# Side-chain replacements in a minibinder against a nuclear transport factor 2 family protein

The target was a nuclear transport factor 2 family protein from Alphaproteobacteria.

Target sequence: MQSCKLPARHPQLDPHYRRPGIVNAIDALAIVRQYHEVLNAFDVNLVKPLIAPDATYHSPAIGVLAGREAILQSMSTYFAEYPDQHSFDDSMELVAPQVVRSAWRLAATSRSSGKAFRRAGVEHVTLNDQGQILRVEVSDT

Starting binder: MSEAFRRLLREFAAAAGSPELARQLERFLQEHVERHGPDFAELLEAAKQFVRERTADRPPAEQLEILLAGVRVVRHFYYPELGMDDGFRELSQ

In silico complex, binder last:
């Protein structure tokens, strides 16, 4: 019999229980969907509990942000500059254990310049075992 | 209002367990824009406060679900051309 990870009584109360990979895939997609919905609420206080303290954020536009506080500060600056920003996920899929890839589109208007723009890209979000965001990698297309 | 907007209000009502709160939210959005003008950032912040004040007694996870459902209502109220899943169809030109 292969290694059985079925719960004995109550999987959330068993510290040694490990859910099957299908359940992990479902949880990871739900977590990243919630992360994207929370970003659309423009509220760093809602984002903070989703981010691991030692998370990193990588994008061509900003480079690398190390740590939750740097990420939240950058988000605050972004929300202030693009207050009408809205985005849409064209697809979202689990591509590795605890790694979710999404293809996205967004529209925004720069408050400082008044210039409107549209962008599309790909994001990879890596979660830690607690379901917190550990790494975000963004590339524009 | 559009059919998509009415659907989002029904989803908010279901999340909140309150058709009355959904009616109050809709009225709030209309009145806010009439009094303060059509700034999206100001409307969104005011609507989030409106929902938080009226759901403060709920468990935090439930309050978050209600708040996010309300945000979807506010965004579609302000940007009706975005639709739900295909909101960039005409805007991606």
């Amino acid at each position: 019999m292969q290694s059985c990870k079925l719960p004995a009584r109550h999987p959330q109360l068993d510290p040694h229980y490990r859910r099957p990979g299908i359940v992990n895939a479902i949880d990871a997609l739900a977590i990243v969907r919630q992360y994207h919905e929370v970003l659309n609420a423009f509220d760093v206080n809602l984002v903070k509990p989703l981010i691991a303290p030692d998370a990193t954020y990588h994008s061509p536009a900003i480079g690398v942000l190390a740590g939750r506080e740097a990420i939240l500060q950058s988000m605050s600056t972004y929300f202030a500059e693009y207050p009408d920003q809205h985005s849409f996920d064209d697809s979202m899929e689990l591509v590795a254990p605890q790694v979710v890839r999404s293809a996205w589109r967004l529209a925004a208007t720069s408050r400082s310049s008044g210039k409107a723009f549209r962008r599309a890209g790909v994001e990879h979000v890596t979660l830690n075992d607690q379901g917190q965001i550990l790494r975000v990698e963004v590339s524009d297309t | 209002m559009s059919e998509a907007f009415r659907r989002l209000l029904r989803e908010f009502a279901a999340a909140a367990g309150s058709p009355e709160l959904a009616r109050q939210l809709e009225r709030f959005l209309q009145e806010h824009v009439e009094r303060h003008g059509p700034d999206f950032a100001e409307l969104l912040e005011a609507a989030k406060q409106f929902v938080r004040e009226r759901t403060a007694d709920r468990p935090p996870a439930e309050q978050l679900e209600i708040l996010l459902a309300g945000v979807r209502v506010v965004r579609h109220f302000y940007y009706p051309e975005l639709g739900m899943d295909d909101g960039f169809r005409e805007l991606s030109q």

All structures and changes in binding described here were computed, not measured.

## K48M, F88W and L91V

Following K48M, F88W and L91V, the binder was predicted to bind far more weakly than the starting design, which remained the baseline. K48, on helix 3, had hydrogen-bonded to the backbone of target A41 and formed a salt bridge with target D43; methionine can do neither. On helix 5, binder F88 had lain against the target's strands, while L91 only grazed them. The mutant could not be placed reliably, so the damage could not be assigned to any one replacement.

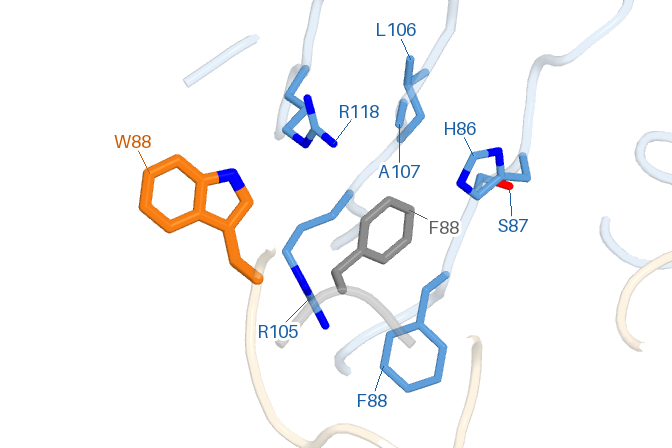
F88W overlaid on the baseline pose, with the old side chain gray, the new one orange and target residues, including H86, F88 and R105, blue. Each close-up shows one of several predicted models, with close polar atoms joined by dashes; the text goes by what most predictions agree on, which may be fewer bonds.

## L44F, L68H and R75E

The binder with L44F, L68H and R75E was a far weaker predicted hit than the baseline. L44 on helix 3 had rested on target F42. On helix 4, L68 had covered target E37 and V38, and R75 had hydrogen-bonded to the backbone of target Q85. No trustworthy pose emerged, but glutamate cannot donate that bond, and the two new rings may have fitted the leucine sites poorly.

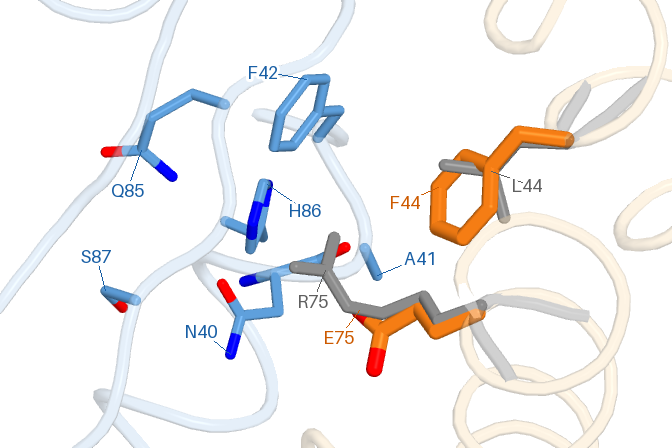
R75E and L44F overlaid on the baseline pose, near target N40, F42, Q85 and H86.

## A41P and Y79F

For A41P with Y79F, the prediction was an improvement. On helix 3, proline reached target P83, where alanine had made no lasting contact. On helix 4, the ring at position 79 moved from target D84 to H86 as the binder shifted. Better ring-against-ring packing could explain the gain at either site. Both replacements entered the baseline.

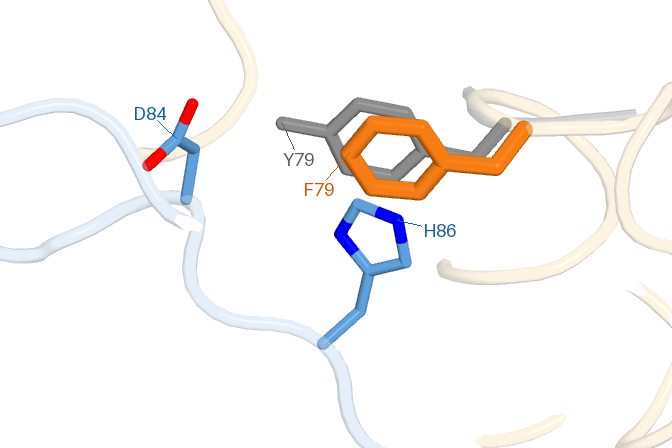
Y79F beside target D84 and H86.

## V71H and F88D

In mutant V71H/F88D, predicted binding was greatly diminished. V71 on helix 4 had sat against target N40 and A41, and binder F88 against target H86, F88, R105 and A107. There was no dependable pose to inspect. Histidine may have been too bulky for the valine site, and aspartate offered only a small charged group where a broad ring had been.

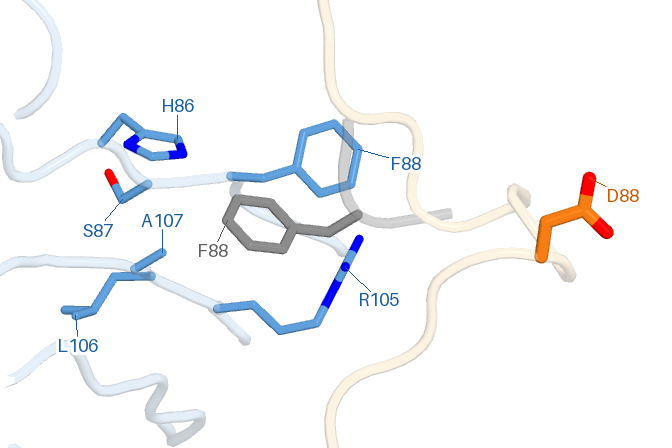
F88D overlaid on the baseline pose, among target H86, F88, R105 and A107.

## R72N and F79M

Following R72N and F79M, both on helix 4, the binder was expected to bind much more weakly. R72 had formed a salt bridge with target E37, which neutral asparagine cannot do, and methionine removed the flat ring that had met target H86. Either loss could have mattered, as the mutant's placement was too uncertain to separate them.

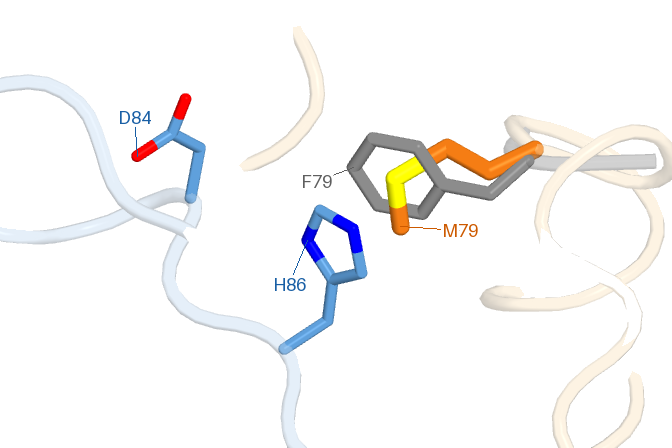
F79M overlaid on the baseline pose, near target D84 and H86.

## K48M and L67I

The binder with K48M and L67I was a much weaker computed hit than the baseline, and had no reliable pose. K48 had donated a hydrogen bond to the backbone of target A41, whereas L67 on helix 4 had only brushed target L46. That made the lysine the likelier loss, although a β-branched isoleucine could also have disturbed the binder's own packing.

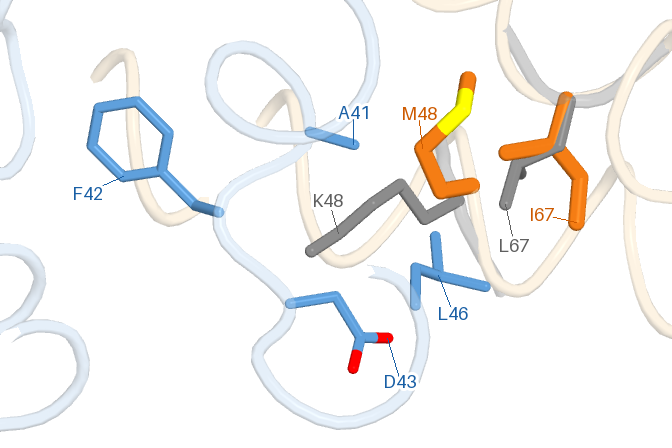
K48M and L67I overlaid on the baseline pose, near target A41, D43 and L46.

## L68A and L91V

The predicted result for L68A with L91V was a large setback. L68 had lain against target E37 and V38, and L91 in this baseline against target R118. Shortening both presumably withdrew nonpolar surface from the target's helix and strands at once, though no credible pose was available to confirm it.

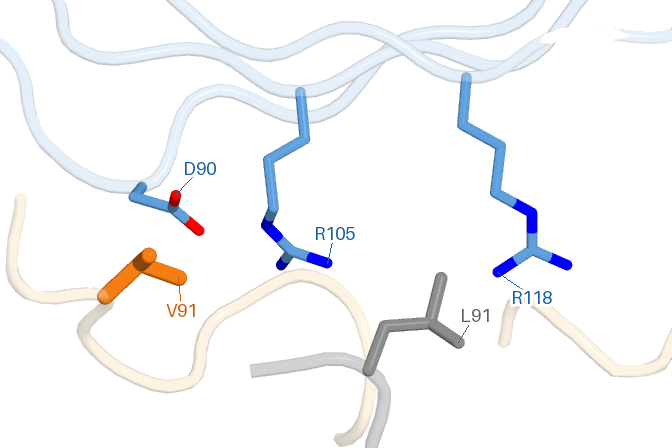
L91V overlaid on the baseline pose, near target D90, R105 and R118.

## L64R, D85L and L91A

Mutant L64R/D85L/L91A showed sharply diminished binding in the prediction, with its position on the target unresolved. L64 on helix 4 had met target L46, a hydrophobic partner probably ill suited to arginine. Alanine at 91 would struggle to reach target R118. D85, in a binder loop, had held no steady contact with the target.

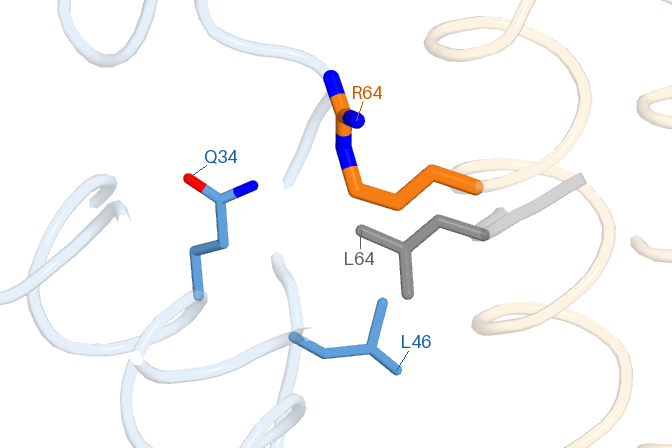
L64R beside target Q34 and L46.

## R72H and L91D

Following R72H and L91D, the binder was predicted to bind more weakly. H72 hydrogen-bonded to target E37 in place of the salt bridge and leaned on target N40, while D91 lost the leucine's contact with target R118. An opposite charge apparently did not substitute for packing against that arginine. The binder also shifted, so helix 3 lost contacts with target P83, F42 and A41 and brought its own E45 near the like-charged target D43.

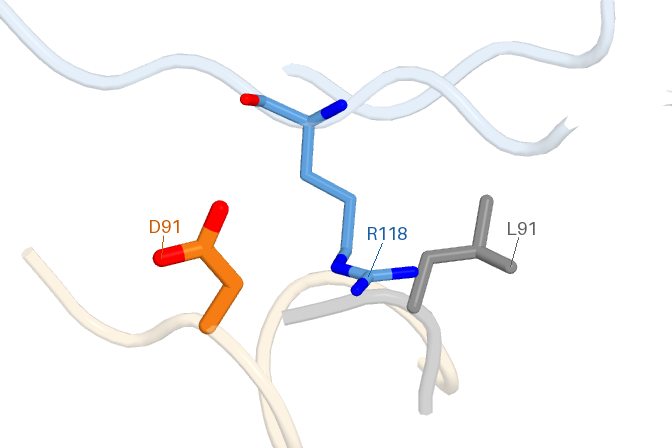
L91D beside target R118, with the baseline binder superposed on the new pose.

## R52Y and R72E

The binder with R52Y and R72E came out as a far weaker predicted hit, without a convincing pose. R52 on helix 3 had paired with target D43, and R72 with target E37. Neither new residue could keep its salt bridge, and glutamate at 72 would probably be repelled by the arginine's former partner.

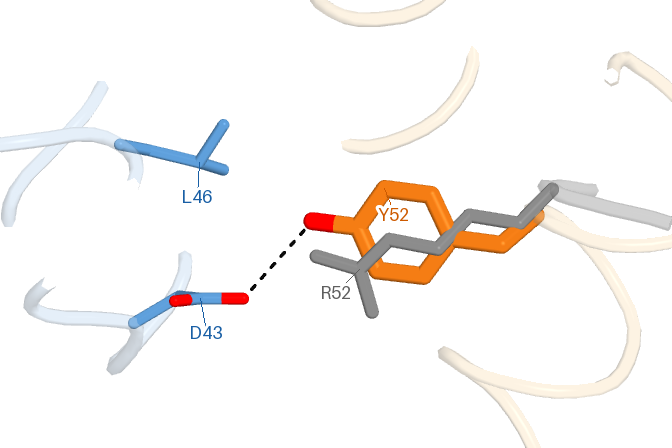
R52Y beside target D43 and L46.

## P80E and F88W

Together, P80E and F88W amounted to a computed improvement, and became part of the baseline. W88 lay along target H86, S87 and F88, giving up the phenylalanine's contacts with target R105 and A107. As the pose shifted, binder L91 reached target R105, binder R75 moved its hydrogen bond from the backbone of target Q85 to that of S87, and binder L82 left target H86.

The larger indole may have suited this strand surface. Position 80 made no steady target contact either way, but removing a proline could have steadied helix 4. The result also suggested that tryptophan alone had not caused the first mutant's setback.

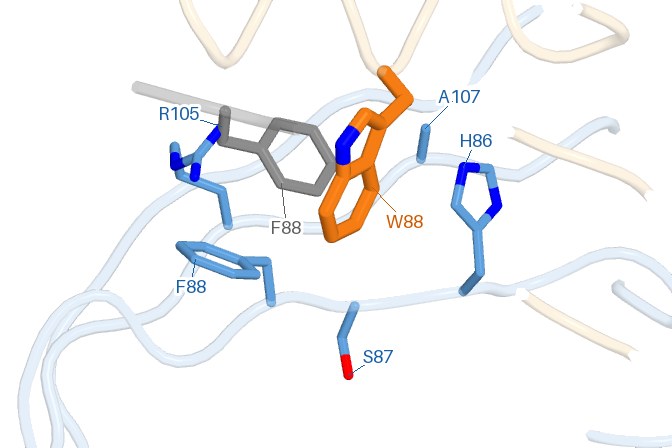
F88W against target H86, S87 and F88, with the previous baseline superposed on the new pose.

## P41F and F79N

In mutant P41F/F79N, modelled binding was greatly diminished. F41 still met target P83, but N79 scarcely reached target H86. Binder R75 settled against that histidine and moved its hydrogen bond from the backbone of target S87 to that of N40, and binder L67 gained contact with target L46. These gains apparently did not offset the lost ring at 79 or any cost of extra bulk at 41.

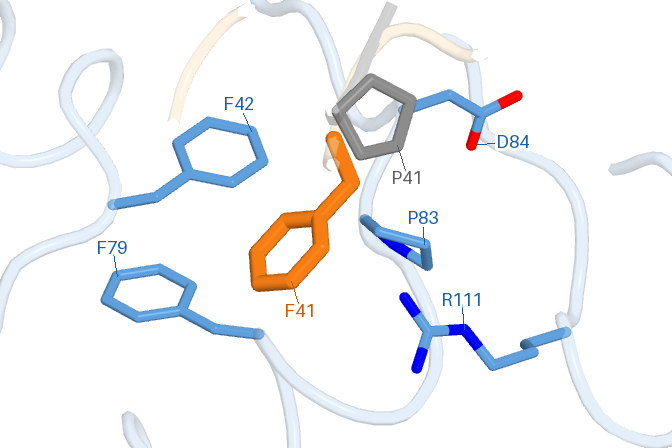
P41F among target F42, P83, D84 and R111.

## V71M, G87Y and L91Y

Following V71M, G87Y and L91Y, the binder was computed to bind far more weakly. M71 only skimmed target A41, where valine had fitted against both N40 and A41. On helix 5, Y87 gained packing on target R118, but Y91 lost the leucine's hold on target R105 and R118. Binder L64 also left target L46. Larger side chains seemed to fit worse overall.

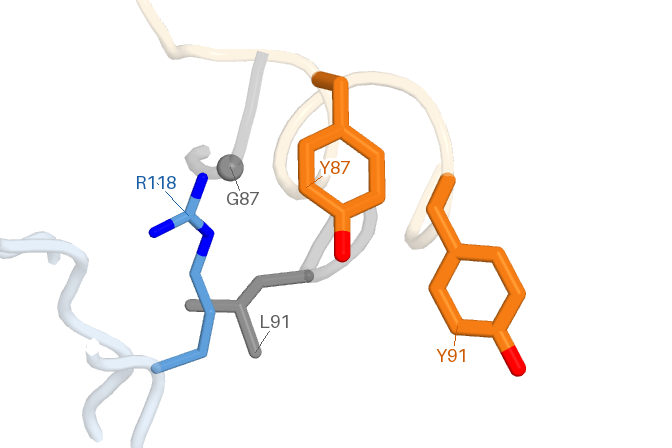
L91Y and G87Y near target R118, with the baseline binder superposed on the new pose.

## L29V, D39N and D85N

The binder with L29V, D39N and D85N was a stronger predicted hit and became the baseline. Neither position 29 on helix 2 nor loop position 39 had steady target contact before or after, and N85 lost the aspartate's marginal contact with target H86 and A107. The contacts therefore did not explain the gain. Shedding negative charge may have helped against a site bearing several acidic residues.

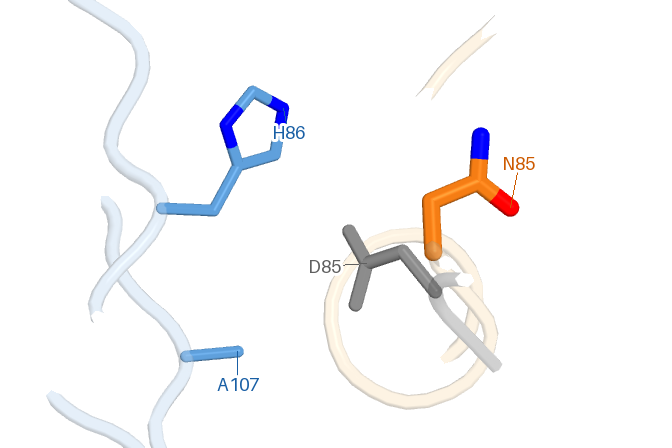
D85N near target H86 and A107.

## L64Q and F79A

For L64Q with F79A, the prediction was a major setback. Q64 still lay against target L46, although with a more polar side chain, while A79 no longer reached target H86. Binder L68 also lost contact with target E37, and binder W88 with target R105. Removal of the ring was again a plausible cause, though not an isolated one.

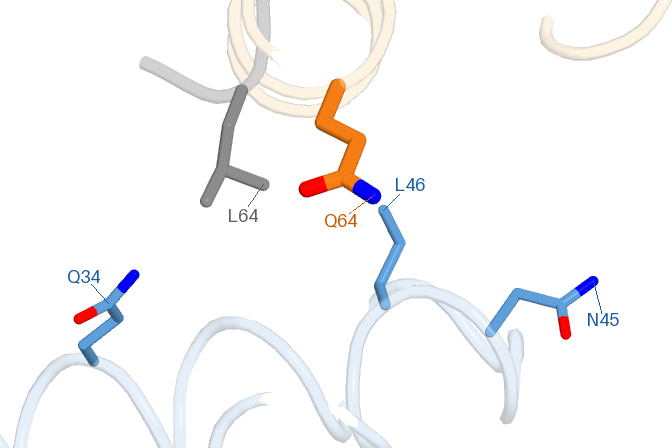
L64Q beside target Q34, N45 and L46.

## R75Q and F79P

Mutant R75Q/F79P had severely diminished predicted binding. R75 had rested on target N40 and hydrogen-bonded to target H86; the shorter glutamine bonded to the N40 backbone instead. P79 also let go of H86 and may have distorted helix 4. The shifted binder gained contacts, including a salt bridge from K48 to target D43, but lost packing on target D84, E37 and R105.

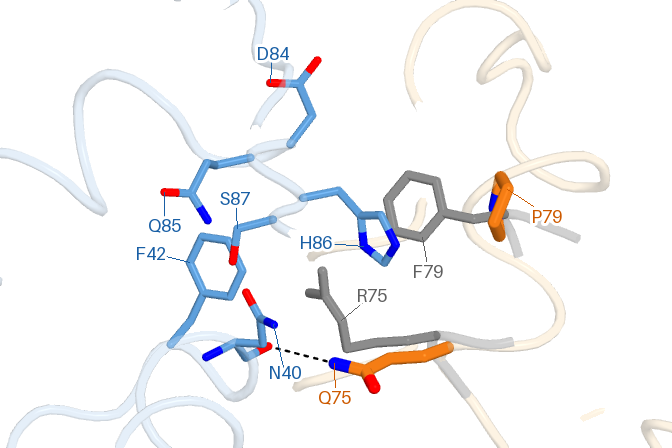
R75Q and F79P near target N40, D84 and H86.

## P41D and L44M

Following P41D and L44M, the binder was expected to bind much more weakly. D41 stayed against target P83 and added a salt bridge with target R111, but M44 left target F42 and merely grazed N40. Binder W88 also lost target R105. The new charge pair probably could not repay the lost hydrophobic packing.

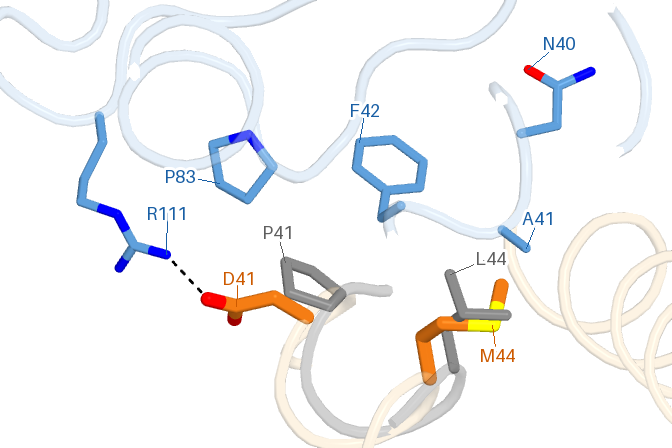
P41D and L44M near target N40, F42, P83 and R111.

## The design with L29V, D39N, A41P, Y79F, P80E, D85N and F88W

The best design carried these seven replacements. It was predicted to bind far better than the starting binder, with a confidently modelled interface.

Final binder: MSEAFRRLLREFAAAAGSPELARQLERFVQEHVERHGPNFPELLEAAKQFVRERTADRPPAEQLEILLAGVRVVRHFYFEELGMNDGWRELSQ

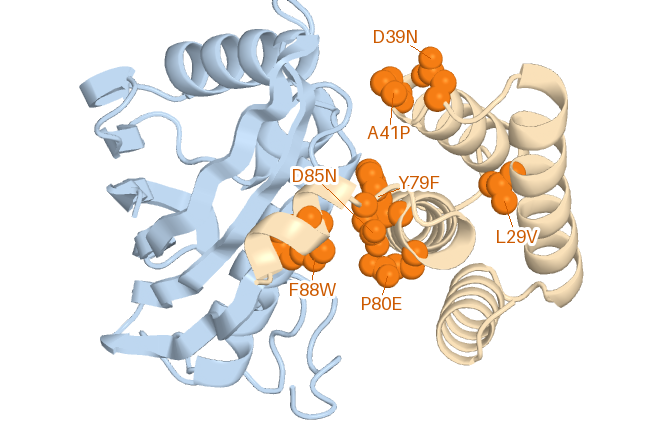
The final complex, with the target pale blue, the binder pale orange and side chains that differ from the start as orange spheres.

## What the target wanted from a binder

Along the target strand from H86 to F88, the predictions favored aromatic binder residues, F79 and W88, with L91 against neighbouring target R105, L106 and R118. Over the target's helices and loops, they favored modestly sized nonpolar side chains: binder P41 on target P83, L44 on F42, L64 on L46, L68 on E37 and V38, and V71 on A41.

Long, basic side chains supplied most of the polar contacts. Binder R52 and R72 paired with target D43 and E37, while binder K48 and R75 hydrogen-bonded to the target's A41 backbone and H86. Binder E90 added a salt bridge to target R118.

Because every mutant combined replacements, these preferences remained inferences. The predictions argued against removing the ring at binder position 79 or 88, exchanging the interface leucines, enlarging V71, or neutralizing or reversing those basic side chains. They favored preserving close packing, even where a replacement offered a new salt bridge.